A nanobody against the SseB N-terminal domain-containing protein of Thomasclavelia

A tyrosine on one of the target's helices stands amid the site, with leucines from another helix nearby and charged side chains around the edges. The target is an SseB protein N-terminal domain-containing protein from Thomasclavelia, possibly just one domain of it, and the binder is a nanobody. Every structure and every effect on binding described here comes from computation, not experiment.

Target sequence: MIYNYQNNNDLDSLRDILEYLKSNPVYIITKIKISKKRLLTLSKDEIKFLLENPVSIDNKLYFSIFSKKVSKYCLELKLIDYLKLMKKLNVNAIVIDHNLESRLFLSKDTIEYLKYIIAFK

Starting nanobody: QVQLQESGGGLVQPGGSLRLSCAASGSISSIYSSGWYRQVPGKERELVATIDDDGDTKFADSARGRFTISRGNAKNTVYLQMNNLKPEDTAVYYCWSFYFTDRPRFTWGQGTQVTVSS

The two are predicted to dock like this:
Amino acid sequence: MIYNYQNNNDLDSLRDILEYLKSNPVYIITKIKISKKRLLTLSKDEIKFLLENPVSIDNKLYFSIFSKKVSKYCLELKLIDYLKLMKKLNVNAIVIDHNLESRLFLSKDTIEYLKYIIAFK
Amino acid sequence: QVQLQESGGGLVQPGGSLRLSCAASGSISSIYSSGWYRQVPGKERELVATIDDDGDTKFADSARGRFTISRGNAKNTVYLQMNNLKPEDTAVYYCWSFYFTDRPRFTWGQGTQVTVSS
């Protein structure tokens, strides 16, 4: 389901990925074991160092998340948490599973929609 | 590319009704979701209602039971019917649309003032 949204950016695949992100946690890589509570108190530069984020792909910056655990040190985050990190990092786009050929990109407009929905609750 | 224009706002007494309209100009081929939010100066904006491409609707707790949201037959217009209005509903109401062209796009309108006062 999540892996069907690739080169076409069609509406049905977008619906599936949006429902996934709203309902499921995701993972980010960290250099050390760190709690979510401590993470939210760190500076922008400390977050960049510890999270290895954002990533640059074709000269564009993305917040890198994973659908499954991919290393010994991963943080499990919900949508509202990584939107907060993205705001701190001034990043308006997401790449999901960028280590796979089935990687997915979410553009600025999709992220704005997600922020709008979250902010209204 | 797509422009959204709200209309139907105004002054109304408590207990009254208003129907807001949101007309889209431009070509829209696929809509994922549309809706309304409202903003009171000095307060956080509030999602009021959403309607998806299948016609499913969701409402904020403050609007549930009093407001309804619908689309016109051509899907270029979204309506917010507001009944039993209260002073707390006073705000600028903005429509928004999340739609697909060659990529996902998010757009909102200029807003329309609703004032509920005796």

Numbering runs sequentially along each chain, not by an antibody scheme. At the outset, the target's Tyr113 is surrounded by the binder's Tyr32 and Ser33 in CDR1 and Trp96, Phe98 and Phe106 in CDR3. Each round mutates the incumbent, the best nanobody so far, which stays unless it is bettered.

Round 1 makes Y32W in CDR1, where the tyrosine rests against the target's Leu11, Arg15, Leu18 and Tyr113. The mutation is predicted to impair binding. Tryptophan reaches only Leu11 and Leu14, and the binder's Phe100 loses the target's Asp10, so the larger ring probably fits this space poorly.

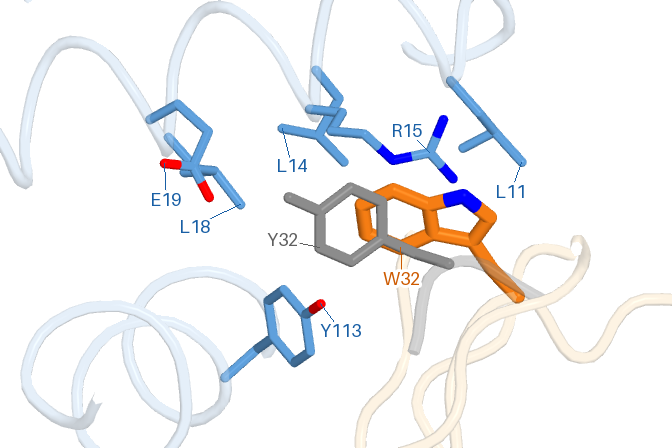
Y32W near Leu11, Leu14, Arg15 and Tyr113, with the old side chain gray, the new one orange and target residues blue. These views use one predicted model apiece and draw its polar contacts as dashes; the text counts only contacts that most of the models share.

Round 2 tries P104R, replacing a CDR3 proline that touches the target's Leu14. Predicted affinity is far lower. No reliable pose emerges, but a long, charged side chain is a plausible mismatch for this hydrophobic spot.

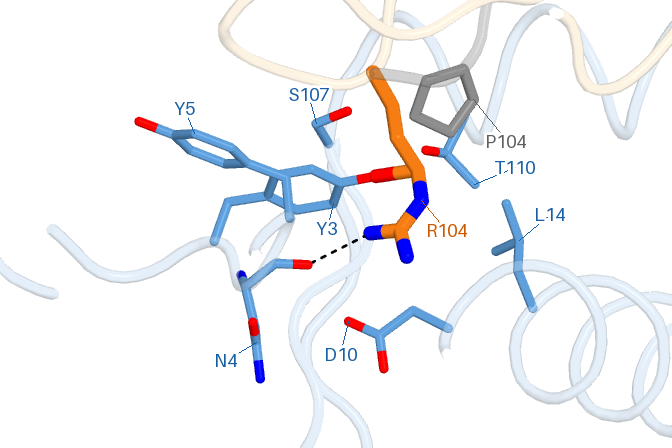
P104R with the target's Tyr5, Leu14 and Thr110.

Round 3 combines Y32N/F98I. Tyr32 lies on the target's leucines, Arg15 and Tyr113, while Phe98 meets Leu14, Thr110 and Tyr113. The variant is predicted to bind much more weakly, and its placement is uncertain. Removing both rings may hollow out the interface, though their effects cannot be separated.

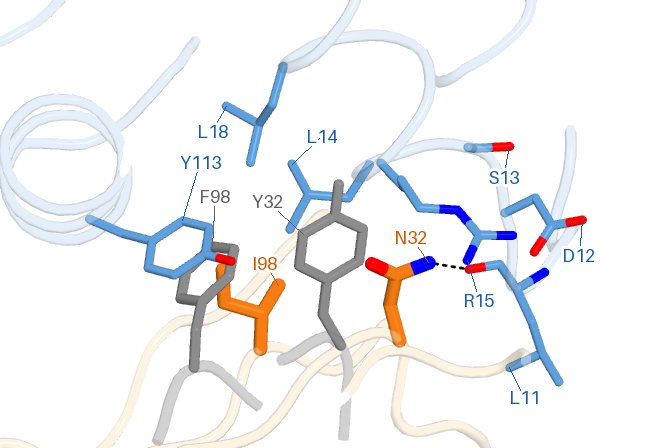
Y32N/F98I with the target's Leu11, Leu14, Arg15 and Tyr113.

Round 4 introduces S33D at a CDR1 serine that touches the target's Tyr113. This is predicted to improve binding. Aspartate keeps the contact and adds a hydrogen bond to the tyrosine, whose hydroxyl is a natural partner for a carboxylate. That bond likely explains the gain, and the S33D variant becomes the incumbent.

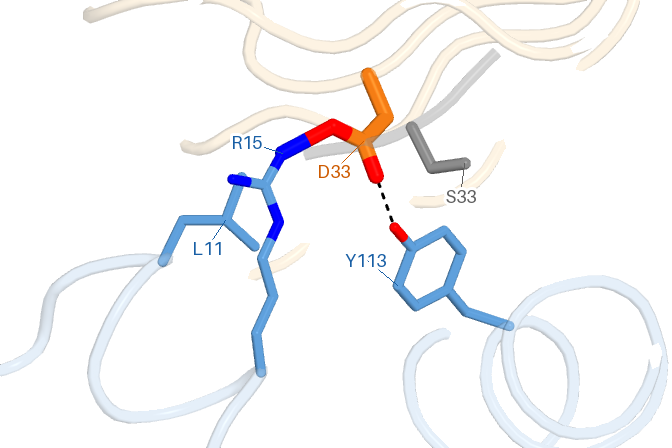
S33D with the target's Leu11, Arg15 and Tyr113.

Round 5 pairs D33F/F106R. Asp33 hydrogen-bonds to the target's Tyr113; Phe106 lies against Asp109, Glu112, Tyr113 and Ile117, with a backbone hydrogen bond to Asp109. Together the mutations are predicted to be very harmful, and the model cannot settle on a pose. Arginine might seem suited to the nearby acids, but any benefit appears outweighed by the lost hydrogen bond at 33, the lost ring at 106, or both.

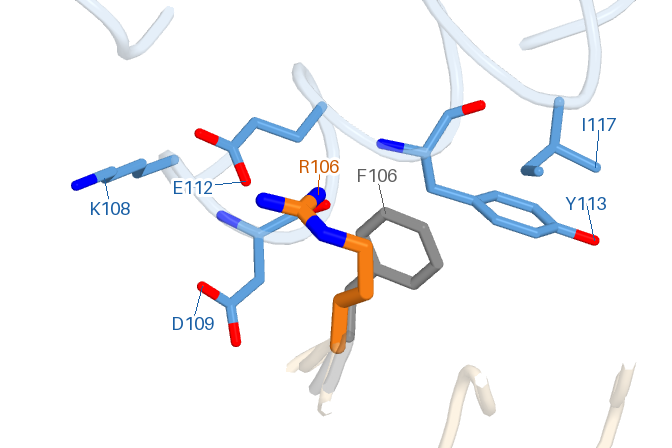
F106R near Asp109, Glu112 and Tyr113, with the variant laid onto the earlier design's pose.

Round 6 tests F100L in CDR3, where the ring now touches the target's Asn9. Predicted affinity is about the same, and Phe100 stays. Leucine retains Asn9 and adds Leu11, while the binder's Asp33 loses its packing against Tyr113, changes that may offset each other.

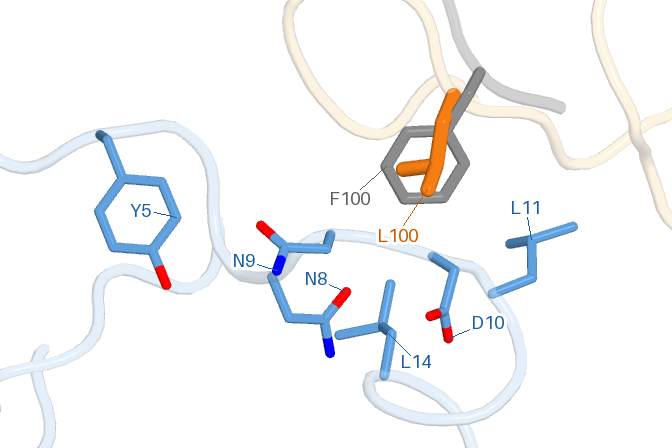
F100L with the target's Asn9, Asp10 and Leu11.

Round 7 makes T50F in CDR2, at a threonine that only grazes the target's Ile117. The nanobody is predicted to bind more weakly. Yet the new ring meets Ile117 and Phe120, and the binder's Trp96 gains Tyr116. These added contacts do not explain the loss.

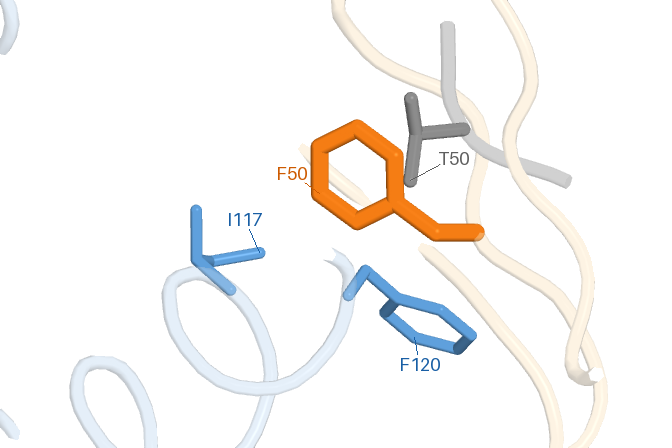
T50F with the target's Ile117 and Phe120.

Round 8 applies F98G to the CDR3 ring lying on the target's Leu14 and Tyr113. Predicted affinity falls sharply, with no dependable pose. Glycine probably leaves a cavity and may loosen the loop as well.

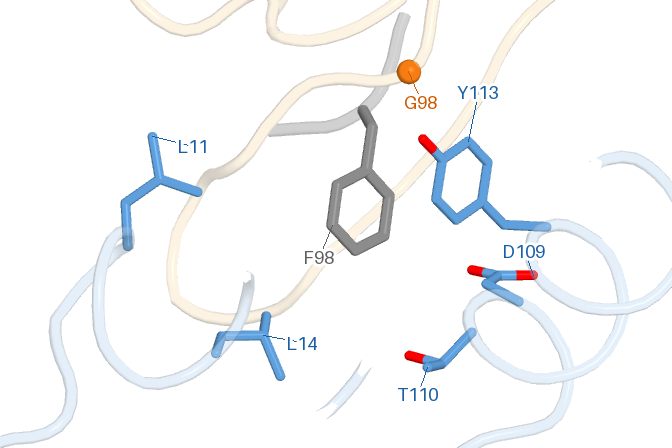
F98G with the target's Leu14, Thr110 and Tyr113.

Round 9 tries F98L at the same contact with the target's Leu14 and Tyr113. It too is predicted to impair binding severely, and the complex remains ill-defined. Since leucine is also hydrophobic, the position seems to need phenylalanine's size or flat aromatic face.

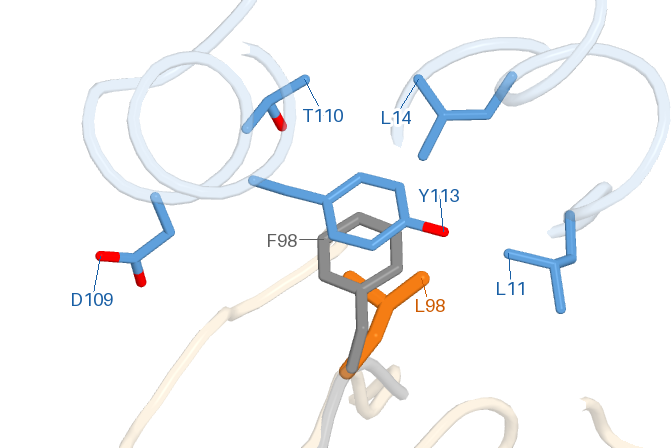
F98L with the target's Leu14, Thr110 and Tyr113.

Round 10 joins F98T/P104V. Both original residues touch the target's Leu14, and Phe98 also touches Tyr113. The pair is predicted to be strongly harmful and yields no trustworthy pose. Losing Phe98 could suffice, given the previous rounds, so little can be concluded about valine at 104.

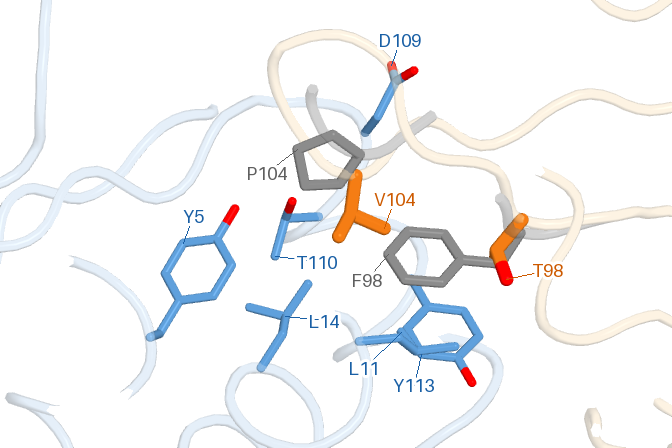
F98T/P104V near Leu14, Thr110 and Tyr113, with the variant laid onto the earlier design's pose.

Round 11 combines Y32F/P104I. In the incumbent, Tyr32 contacts the target's Leu11 and Arg15, and Pro104 contacts Leu14. Predicted affinity is higher, and both mutations are carried forward. Phe32 sits on Leu11 and Tyr113, while Ile104 spans Leu11, Leu14, Thr110 and Tyr113. Elsewhere, the binder's Arg45 forms a salt bridge with Glu112, Trp96 gains Tyr116, Phe98 trades Leu14 for Glu112, and Phe106 leaves Tyr113. Fuller hydrophobic packing is a reasonable explanation, but neither mutation can be credited alone.

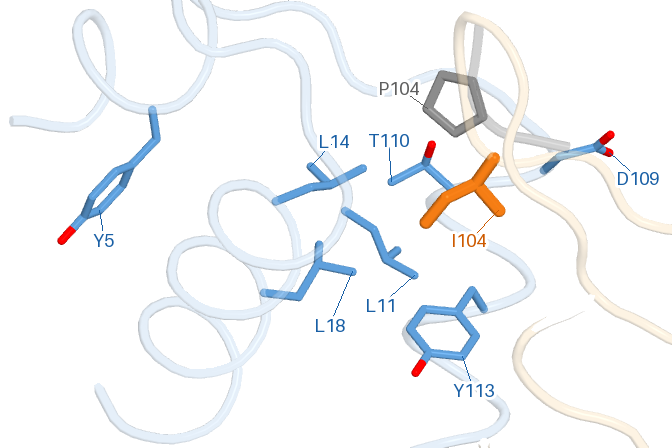
P104I with the target's Leu11, Leu14, Thr110 and Tyr113.

Round 12 tests F100I, with the phenylalanine now against the target's Asp10 and Leu11. The change is predicted to be harmful. Isoleucine holds Leu11 but loses Asp10. Leucine was tolerated on an earlier incumbent, so reach or branching near the backbone may matter more than the absence of a ring.

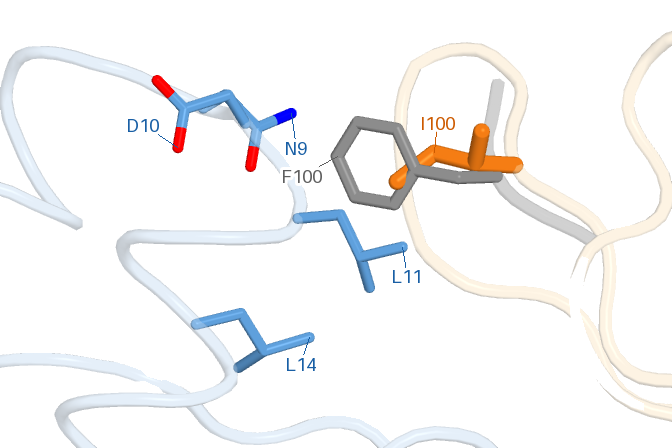
F100I with the target's Asp10, Leu11 and Leu14.

Round 13 puts F100W at that same contact with the target's Asp10 and Leu11. This variant is predicted to bind more tightly and becomes the incumbent. Tryptophan keeps both partners and extends to Leu14, probably because its broad ring covers more of the hydrophobic patch.

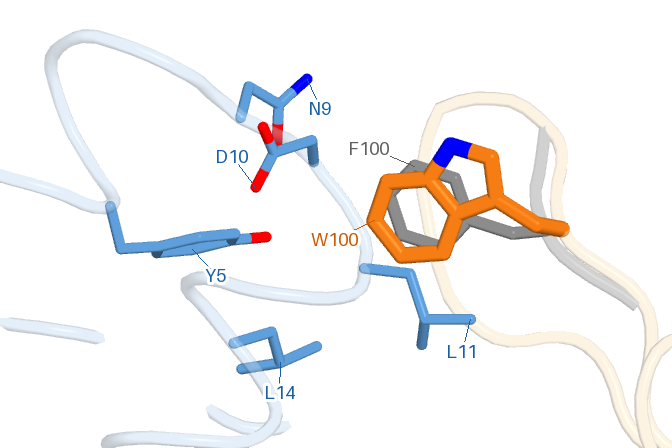
F100W with the target's Asp10, Leu11 and Leu14.

Round 14 tries T50L, where the threonine now touches the target's Phe120. Predicted affinity is much lower. Leucine still meets Phe120, but the binder's Trp96 moves from Tyr116 to Tyr113, Phe106 regains Tyr113, and the salt bridges from framework residues Glu44 and Arg45 to the target's Lys87 and Glu112 disappear. The extra bulk may shift how the nanobody sits.

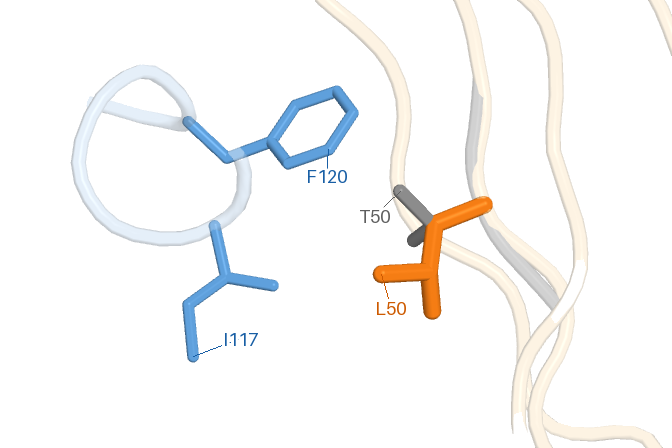
T50L near Ile117 and Phe120, with the old binder laid onto the new pose.

Round 15 pairs T50F/W96Y, replacing residues that touch the target's Phe120 and Tyr116, respectively. The combination is predicted to be harmless but no better, and is not kept. Phe50 meets Ile117 and Phe120, and Tyr96 holds Tyr116. A smaller ring at 96 may make room for bulk at 50, although the incumbent has also changed since T50F was tried alone.

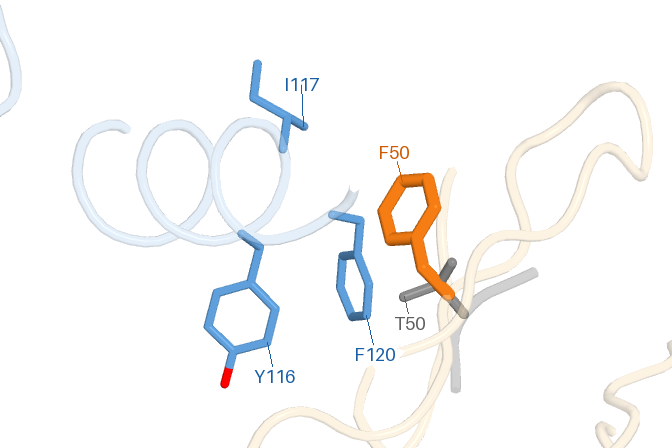
T50F with the target's Tyr116, Ile117 and Phe120.

Round 16 makes W100H at the ring covering the target's Asp10, Leu11 and Leu14. This is predicted to impair binding greatly. Histidine keeps Asp10 and Leu11 but misses Leu14. Phenylalanine missed it too, so histidine's polarity beside the leucines probably adds to the cost.

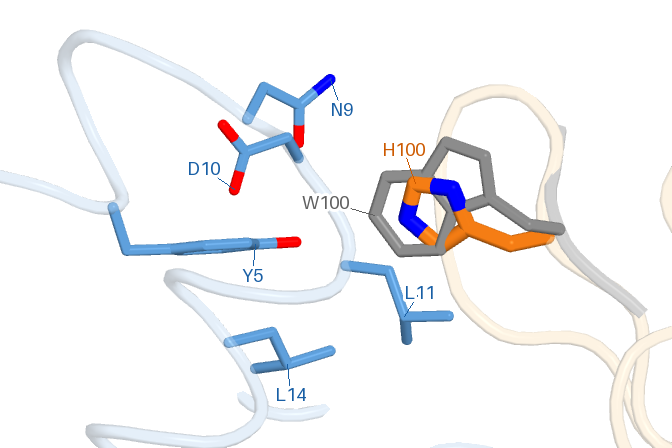
W100H with the target's Asp10, Leu11 and Leu14.

Round 17 introduces F106H, where phenylalanine lies against the target's Asp109 and Glu112 and its backbone hydrogen-bonds to Asp109. Predicted affinity is essentially unchanged, and Phe106 stays. Histidine loses Glu112 but preserves both interactions with Asp109, suggesting that this acidic edge accepts a more polar ring.

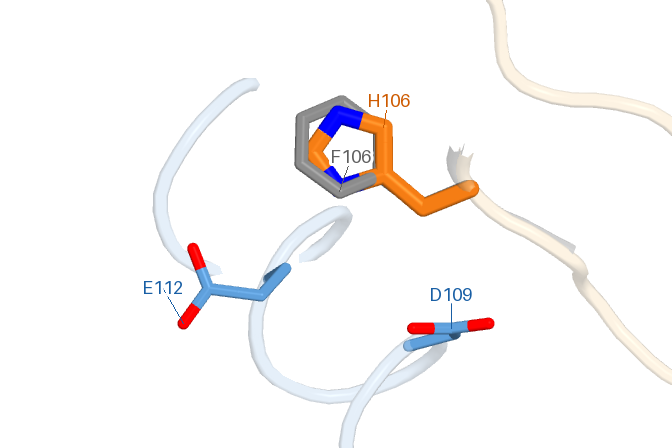
F106H with the target's Asp109 and Glu112.

The best design is the incumbent from round 13, carrying Y32F/S33D/F100W/P104I. It is predicted to bind far more tightly than the starting nanobody, and its interface is modelled with confidence.

Final nanobody: QVQLQESGGGLVQPGGSLRLSCAASGSISSIFDSGWYRQVPGKERELVATIDDDGDTKFADSARGRFTISRGNAKNTVYLQMNNLKPEDTAVYYCWSFYWTDRIRFTWGQGTQVTVSS

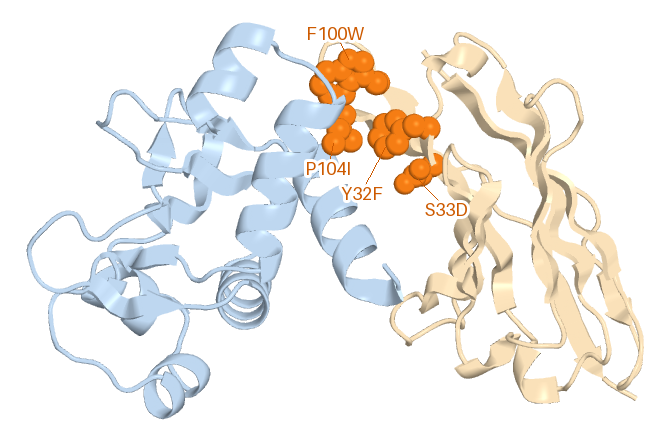
The whole final complex, with the target pale blue, the binder pale orange and side chains that differ from the start as orange spheres.

The predictions favor a binder that covers the target's Leu11, Leu14 and Tyr113 with well-fitted hydrophobic side chains. That means phenylalanine at binder position 98, which is never replaced without a large predicted loss, tryptophan at 100, and Phe32 together with Ile104. Aspartate is favored over serine at 33, beside Tyr113, although the final model shows packing there without the earlier hydrogen bond.

Around this core, the models favor keeping threonine at 50 against the target's Phe120, which the binder's Leu47 and Lys58 also touch, and an aromatic residue at 96 against Tyr116. Phenylalanine or histidine serves at 106, where the backbone bonds to Asp109. The binder's Glu44, Arg45 and Asp53 form salt bridges with the target's Lys87, Glu112 and Arg15, though none is tested by mutation. The predictions argue against tryptophan at 32, added bulk at 50 on its own, shrinking Phe98, isoleucine or histidine at 100, and arginine at 104.